Engineer: What are we working with, and how does the starting design sit on the target?

Analyst: The target is the HIRAN protein from a Porticoccaceae bacterium, possibly just one domain of it. The binder is a 78-residue minibinder built from three helices. Every structure and every binding change discussed here is computed by a model; none has been measured in a lab.

Target sequence: MAQLMKRRDFINNLLVLPVLGFFPAGQPVVKPTTDQTGDLLLQETPIAGFHYYDGEIIFYDLYSGMALELRREPDNRKDSNAIEIYCPLGKLGYVPRAANTTLAQMMDRGIALKAELTQVKESIDTWEMARFKVWV
Starting binder sequence: DEEILDEFMEELKERFEEFKEEFEENGKVDEDDIIDFKMDFENFMIAVQEEVPGDPSIEEVIEDAKEQFEEILEEALQ

Predicted structure:
């Protein structure tokens, strides 16, 4: 009984937070920028699911600047915009769901995307262990 | 911002309930369903941290969400 009440009370308490509103832009926080070489930075985000694929096994072989391969997974039943992230040593995870729509549309139109790791660190919070950028 | 957090927490609540119902109905947890549950939570954490990074007013709420995620996952795996 106390266990059940605690779970429901936890969820209900989260719902009583005092603000109702919309996610402002519905877009990733990083906007495209053009650097001095003409490359267009599209986004830089964490890798979703890094701990649940090969990243933990190969963690100490990863480094900032390592080239990544993005693979569309349009038949993903949970997210038709899914994009897998690979390095030469294995699968690292996915482009975060909140940041994958524009990239998926670009890839489906045949636009080549470039990607590389920007941060690799140990963390108790597994979503903070790896970040990567995408540019054209 | 509290408006954005409320939206994320409502979605997370729905995912937690969906996972619990699936587990209770099936009597066990498929590996794909476990991965989906973990991915749903990671996407939630990424969305919150990228939108409201380092906001101390929501840290306790986030830590409570992490704790509840771990409890639900532990129950499903035993």
């Amino acid at each position: 009984m106390a266990q059940l009440m605690k779970r429901r009370d936890f969820i209900n308490n989260l719902l009583v937070l005092p603000v109702l509103g919309f996610f402002p832009a519905g877009q990733p926080v990083v906007k495209p920028t053009t650097d001095q070489t003409g490359d267009l930075l599209l986004q830089e985000t964490p890798i979703a699911g890094f701990h649940y694929y090969d990243g933990e096994i190969i963690f100490y072989d990863l480094y900032s600047g390592m080239a990544l391969e993005l693979r569309r997974e349009p038949d993903n039943r949970k997210d038709s915009n899914a994009i897998e992230i690979y390095c030469p040593l294995g699968k690292l995870g996915y482009v975060p769901r909140a940041a994958n729509t524009t990239l998926a549309q670009m890839m489906d139109r045949g636009i080549a995307l470039k990607a590389e790791l920007t941060q690799v660190k140990e963390s108790i919070d597994t979503w903070e262990m790896a970040r990567f950028k995408v540019w054209v | 911002d509290e408006e954005i957090l409320d939206e994320f927490m409502e979605e997370l609540k729905e995912r937690f309930e969906e996972f619990k119902e699936e587990f209770e109905e099936n009597g066990k947890v498929d590996e794909d369903d476990i991965i989906d549950f973990k991915m749903d939570f990671e996407n939630f954490m990424i969305a919150v941290q990228e939108e409201v990074p380092g906001d101390p007013s929501i840290e306790e709420v986030i830590e409570d969400a992490k704790e509840q995620f771990e409890e639900i996952l532990e129950e499903a795996l035993q």

Analyst: Helix 2 of the binder does most of the work in the predicted complex. M39 lies against target residues A48, G49, Y52 and Y94, and I46 fills a greasy patch made by P46, A48, P96 and W127. E42 hydrogen-bonds to the backbone of G49 and to T126, while also resting on Y52 and W127. Around that core sit charged pairs: binder D40 with target R97, and binder E50 with target R131. N43 hydrogen-bonds to the backbone of R97, and K38 lies along Y52. Helix 1 reaches the target's N-terminal stretch through F8, which contacts F23. On helix 3, K66 pairs with D125.

Engineer: Take E51Q/E71I first. Is it likely to strengthen binding?

Analyst: No, it is predicted to weaken it. E51, on helix 2, makes only a faint contact with target F23, and Q51 loses even that. E71, on helix 3, has no steady target contact before or after becoming isoleucine. The modelled pose also shifts, but these contacts are too slight to explain the result, and the two substitutions aren't separated. The starting design remains the current lead.

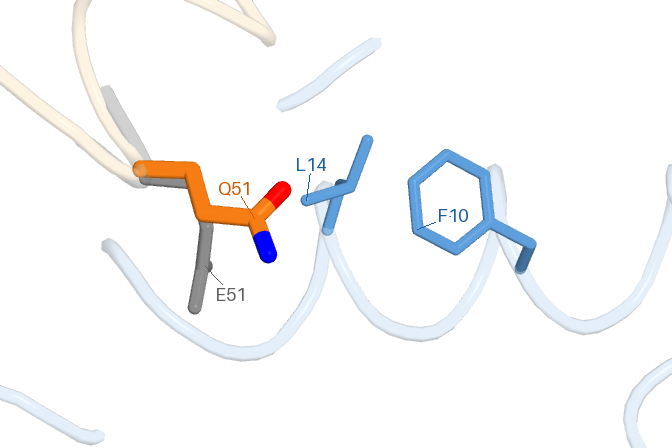
Close-up of E51Q, with the old side chain in gray, the new one in orange and target residues F10 and L14 in blue. Here and below, any dashes link polar atoms that lie close in one sampled model; a bond that most other predictions lack is treated as absent in the text.

Engineer: Good or bad for binding: K13I/D40V/E51D/V61A?

Analyst: Bad, and by a wide margin in the predictions. The model no longer settles on a pose it trusts, so the new contacts can't be read. What is at stake is clearest at D40 on helix 2, whose negative charge pairs with target R97. Valine has no charge to offer that arginine, which may be part of the trouble. K13, E51 and V61 each make only marginal contacts in the lead. With four substitutions at once, the blame can't be assigned. The lead is unchanged.

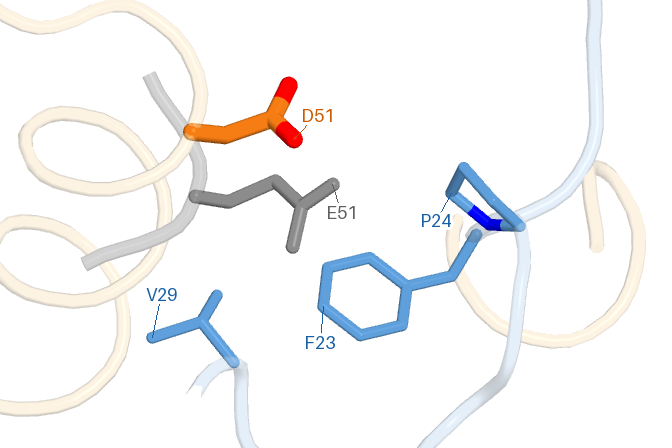
Close-up of E51D, with the variant laid onto the earlier design's pose and target residues F23, P24 and V29 drawn.

Engineer: Is F8L/K13Q/K20R/E51Q an upgrade over the running best for binding?

Analyst: Yes, it's a predicted upgrade, and all four substitutions carry forward into a new current lead. The contacts don't make it obvious why. On helix 1, F8 gives up its packing against target F23, and L8 finds no steady replacement. K13 loses a faint touch on I11 and N12, and position 20 is free of the target either way. Q51 now lightly meets A98, while the unchanged Q49 loses its firm hold on W127. The pose moves as well. One useful comparison is that E51Q also appears in the weaker E51Q/E71I variant, so its effect seems to depend on what accompanies it.

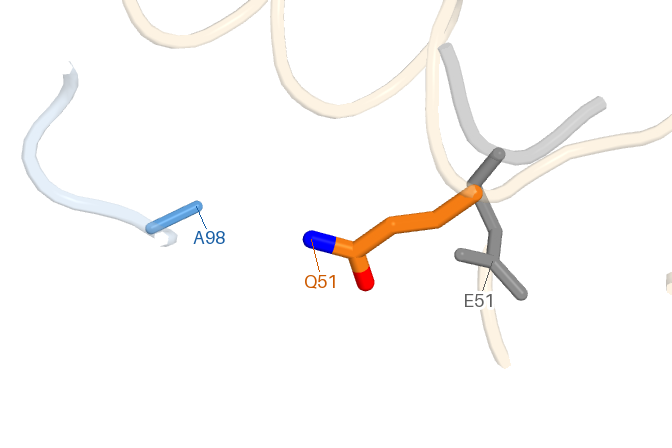
Close-up of E51Q, with the old binder laid onto the new pose and target residue A98 drawn.

Engineer: Does the D1S/E17D variant weaken or strengthen the association of the binder with the target?

Analyst: It strengthens it, according to the predictions, and becomes the current lead. Neither position has a steady target contact before or after. D1 is in the loose start of the chain, and E17 is on helix 1, where aspartate keeps the negative charge on a shorter side chain. The interface contacts offer no explanation, so this is a gain to accept without a mechanism.

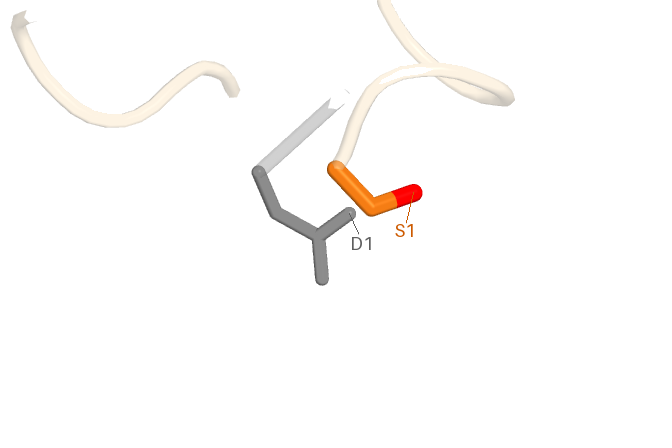
Close-up of D1S, where no target residue is close enough to be drawn.

Engineer: Now helix 2 itself. Describe the change in predicted affinity resulting from D36E/K38R/E42N/Q49H.

Analyst: Predicted affinity falls steeply, and no trustworthy pose remains. D36 sits against target K78, K38 against Y52, and Q49 only grazes W127 and E128. E42 has the most to lose, with its hydrogen bonds to the G49 backbone and T126 and its packing on Y52 and W127. Asparagine is shorter and uncharged, so it may not cover all of those roles. That is an inference, since three other positions change too. The D1S/E17D variant stays in the lead.

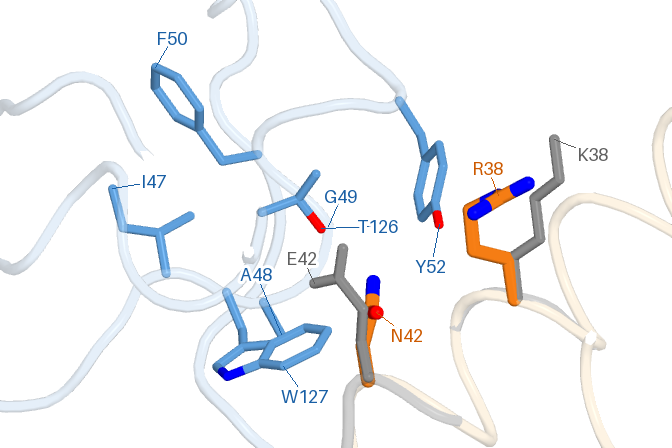
Close-up of E42N and K38R, with the variant laid onto the earlier design's pose and target residues including G49, Y52, T126 and W127 drawn.

Engineer: Can the M39T/E42Q/N43Y/I46T variant out-bind the running best?

Analyst: No, it falls far short in the predictions, again without a confident pose. These four residues form the heart of the interface. M39 covers A48, G49, Y52 and Y94; I46 covers P46, A48, P96 and W127; N43 hydrogen-bonds to the backbone of R97; and E42 holds G49 and T126. Threonine is smaller and more polar than methionine or isoleucine, so two greasy contacts probably shrink together. How much E42Q or N43Y adds can't be told from this variant. The lead holds.

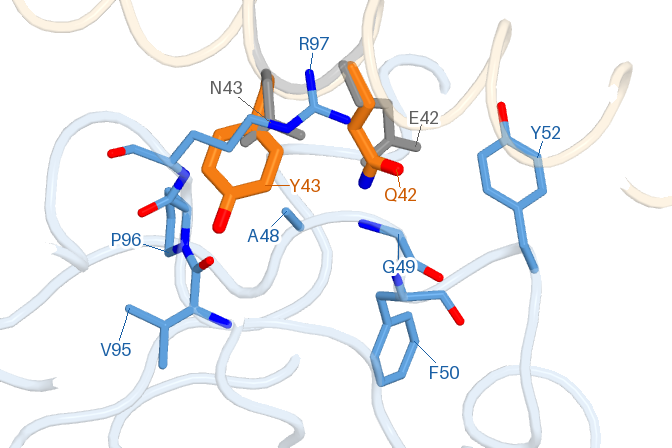
Close-up of E42Q and N43Y, with the variant laid onto the earlier design's pose and target residues including G49, P96 and R97 drawn.

Engineer: Is K38R/E42K likely to strengthen binding?

Analyst: No, the model expects it to weaken binding severely, and the pose is lost. K38R keeps a positive charge at the position that lies on Y52. E42K is the more drastic swap, because it replaces an acid that accepts hydrogen bonds with a positively charged side chain. That reversal is the likelier cause, though the pair isn't split here. The current lead doesn't change.

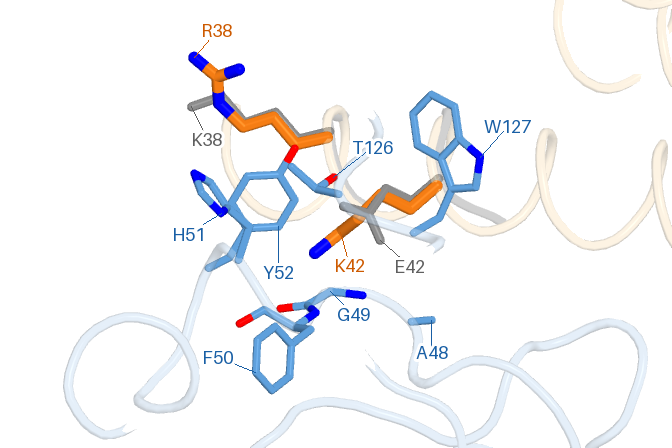
Close-up of E42K and K38R, with the variant laid onto the earlier design's pose and target residues including G49, Y52, T126 and W127 drawn.

Engineer: Good or bad for binding: I35V/E42K?

Analyst: Bad, with a large predicted loss and no reliable pose. I35 only brushes target Y53, and valine is a close, slightly smaller relative. E42K is the substitution shared with the previous variant, and both times its partner is conservative. That strengthens the case against lysine at 42, although neither variant tests it alone. The lead stays where it is.

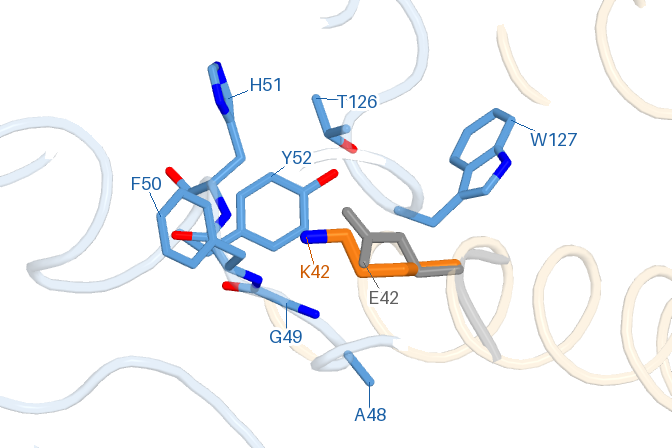
Close-up of E42K, with the variant laid onto the earlier design's pose and target residues including G49, Y52, T126 and W127 drawn.

Engineer: Is I46T/E50M an upgrade over the running best for binding?

Analyst: No, it's a steep predicted downgrade. This time the pose can be read. I46 touches P46, A48, P96 and W127, but T46 keeps only P96. E50 rests on P46, whereas M50 turns up against A99. The binder shifts, with I35 gaining contact with Y52 and M39 losing Y94. A smaller, more polar side chain at 46 plausibly gives up much of the greasy patch, though E50M may contribute. Neither substitution is kept.

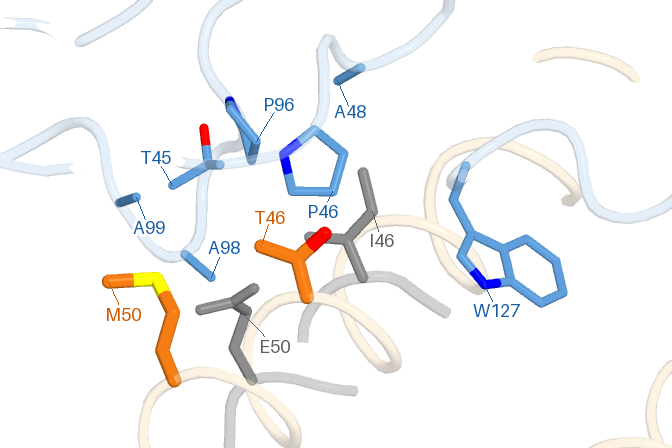
Close-up of I46T and E50M, with target residues including P46, A48, P96, A99 and W127 drawn.

Engineer: Does the E42Y/K66L variant weaken or strengthen the association of the binder with the target?

Analyst: It weakens it drastically, by prediction, and leaves no confident pose. Tyrosine at 42 is bulky and uncharged where the glutamate bonds to G49 and T126. On helix 3, K66 forms a salt bridge with target D125 and packs on W127; leucine cannot keep the charged pairing. Either loss could matter, and the variant doesn't tell them apart. The lead is unchanged.

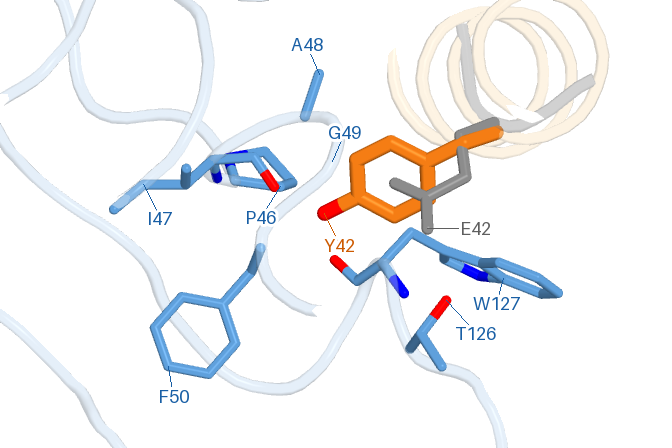
Close-up of E42Y, with the variant laid onto the earlier design's pose and target residues including G49, T126 and W127 drawn.

Engineer: Describe the change in predicted affinity resulting from D36Q/K38Y/M39H/N43Q.

Analyst: Predicted affinity drops heavily, and the pose is no longer trusted. D36 lies by K78, so glutamine removes a negative charge beside a positive one. M39H puts a more polar ring where methionine meets A48, G49, Y52 and Y94. K38 loses its charge next to Y52, and N43, which bonds to the R97 backbone, becomes a longer amide. The polar swap at 39 looks costly, but that is only an inference from a four-part change. The lead stands.

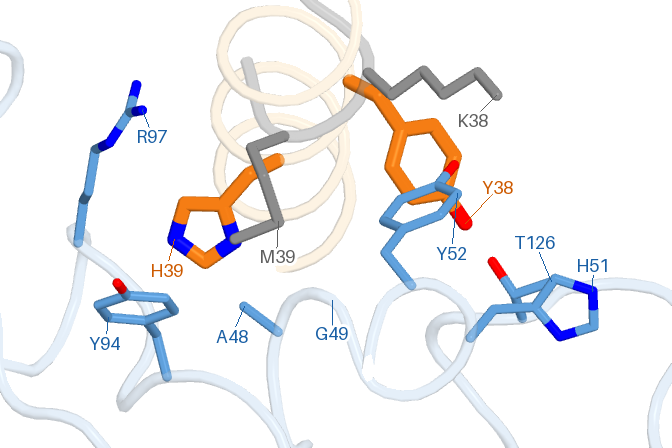
Close-up of M39H and K38Y, with the variant laid onto the earlier design's pose and target residues including G49, Y52, Y94 and R97 drawn.

Engineer: Can the E2D/Q49T/V52L/Q68E variant out-bind the running best?

Analyst: Yes, it can, according to the model, and all four substitutions enter the new current lead. Only Q49 has any target contact beforehand, a light one with W127 and E128, and T49 gives it up. Positions 2, 52 and 68 touch nothing on the target in either version. So the contacts don't explain the gain, but they do suggest that the glutamine at 49 is dispensable.

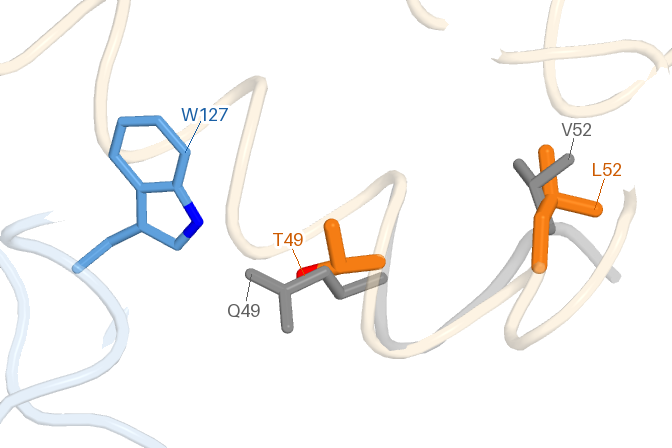
Close-up of Q49T and V52L, with the old binder laid onto the new pose and target residue W127 drawn.

Engineer: Is M9V/E42D likely to strengthen binding?

Analyst: No, it is predicted to weaken it, though the pose remains readable. D42 keeps the hydrogen bond to the G49 backbone but loses the one to T126 and the packing on W127. Aspartate has the same charge as glutamate on a shorter side chain, so reach is the probable problem. M9, on helix 1, has no steady target contact before or after, but the pose shifts and its share isn't isolated. The lead keeps E42.

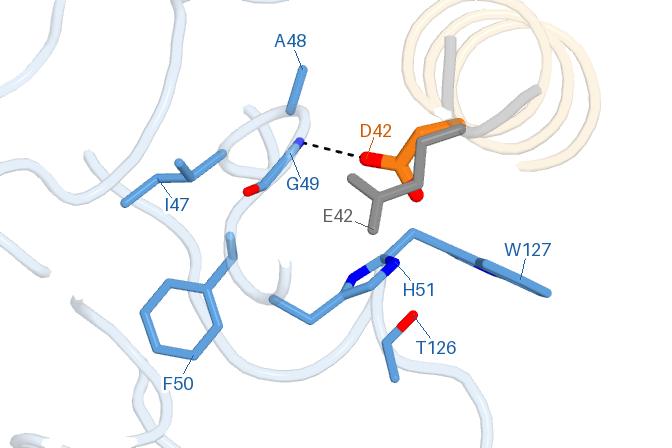
Close-up of E42D, with target residues including G49, T126 and W127 drawn.

Engineer: Good or bad for binding: D32Q/E60Q?

Analyst: Neither good nor bad; the predicted change is negligible. Q32, near the start of helix 2, gains packing on target R77, where D32 has no steady contact. Position 60, on helix 3, stays clear of the target. Giving up a negative charge near an arginine may offset the new contact. Without a gain, the substitutions aren't carried forward.

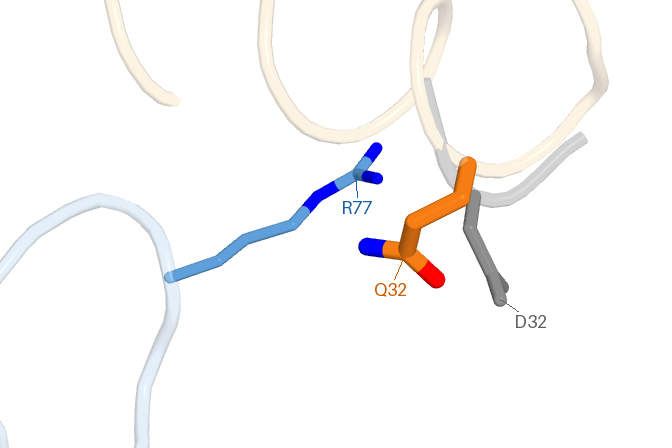
Close-up of D32Q, with target residue R77 drawn.

Engineer: Is D36E/M39I/E42D/A47V an upgrade over the running best for binding?

Analyst: No, it's a large downgrade in the predictions, with no confident pose. D36 now forms a salt bridge with R77 and packs on K78, and glutamate would keep that charge. M39I stays greasy but changes shape against A48, G49, Y52 and Y94. A47 barely meets A98, and valine is bulkier. E42D again shortens the key acid, which may contribute, but the larger loss here can't be pinned on it. The lead survives intact.

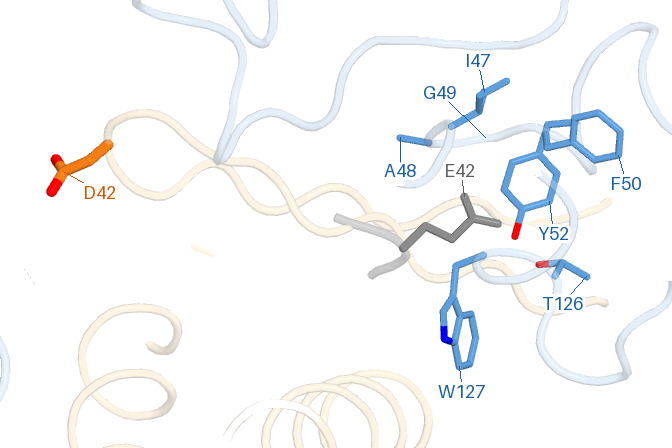
Close-up of E42D, with the variant laid onto the earlier design's pose and target residues including G49, Y52, T126 and W127 drawn.

Engineer: Does the S1W/I4K/I46M/E50L variant weaken or strengthen the association of the binder with the target?

Analyst: It weakens it greatly, the model predicts, and the pose is lost. S1 and I4 have no steady target contact. E50 packs on P46 and forms a salt bridge with R131, which leucine cannot do. I46M remains greasy, so the missing charge at 50 is the simpler suspect, though not a proven one. The lead is still the E2D/Q49T/V52L/Q68E variant.

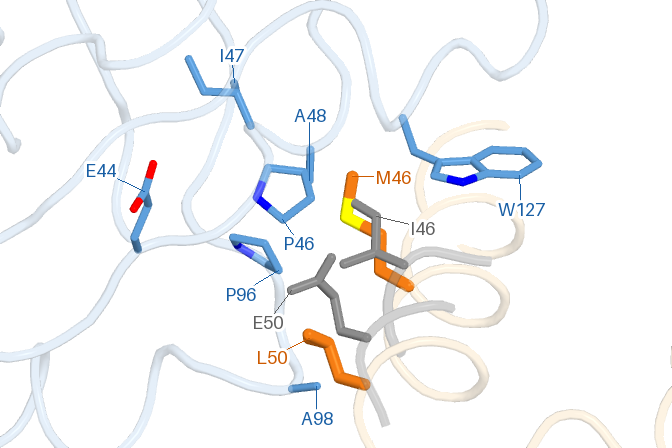
Close-up of I46M and E50L, with target residues including P46, A48, P96 and W127 drawn.

Engineer: Describe the change in predicted affinity resulting from D2A/R15Y/E42L/M45R.

Analyst: Predicted affinity collapses, with no dependable pose. E42L removes the acid that bonds to G49 and T126, and M45R puts a charge where methionine packs on W127. R15 sits near target K78 and R97, so tyrosine actually relieves a clash of like charges. If that helps, it doesn't rescue the variant. D2 has no steady target contact. I suspect the loss of the acid at 42, without being able to separate it from M45R.

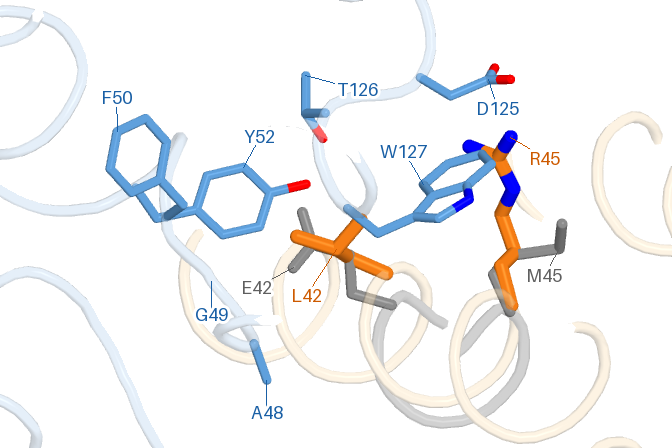
Close-up of E42L and M45R, with the variant laid onto the earlier design's pose and target residues including G49, T126 and W127 drawn.

Engineer: So which design comes out on top, and what does it carry?

Analyst: The E2D/Q49T/V52L/Q68E variant, which also holds F8L/K13Q/K20R/E51Q and D1S/E17D from earlier. It is predicted to bind far better than the starting design, with a confident interface. Whether it binds in reality is unknown.

Final binder sequence: SDEILDELMEELQERFDEFREEFEENGKVDEDDIIDFKMDFENFMIAVTEQLPGDPSIEEVIEDAKEEFEEILEEALQ

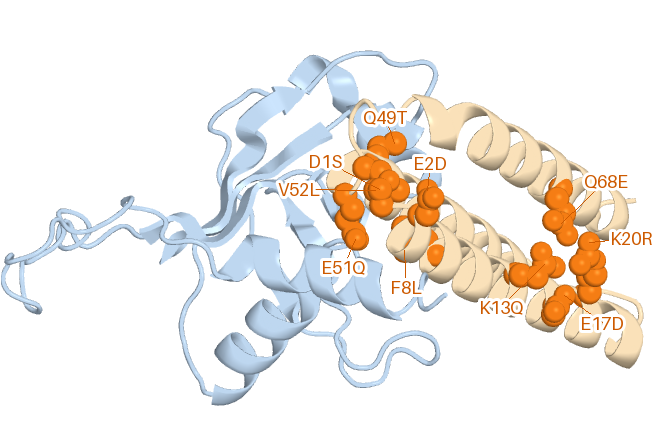
The whole final complex, with the target in pale blue, the binder in pale orange and the side chains that differ from the start shown as orange spheres.

Engineer: What does this target want from a binder?

Analyst: The predictions favor a helix that pairs a greasy core with well-placed acids. I46 and M39 supply the core against P46, A48, Y52, Y94, P96 and W127, and M45 adds packing on W127. Keep these side chains greasy and well fitted; threonine at 46 fares badly in both variants that contain it, always alongside other changes.

At 42, the predictions favor glutamate. Asparagine, glutamine, lysine, tyrosine, leucine and aspartate all appear in losing variants. None is tested alone, but aspartate's lost contacts suggest that length matters as well as charge.

The target's positive residues call for negative partners: D33 and D36 for R77, D40 for K78 and R97, and E50 for R131. Avoid trading those acids for neutral or greasy side chains. Keep N43 for the R97 backbone and K38 beside Y52, although the evidence for both comes only from combined changes.

The predicted gains all come from sets of substitutions at positions with little or no steady target contact, apart from F8. The predictions therefore favor leaving the central contacts of helix 2 alone and exploring around them, while accepting that the contacts don't show why those outer changes help.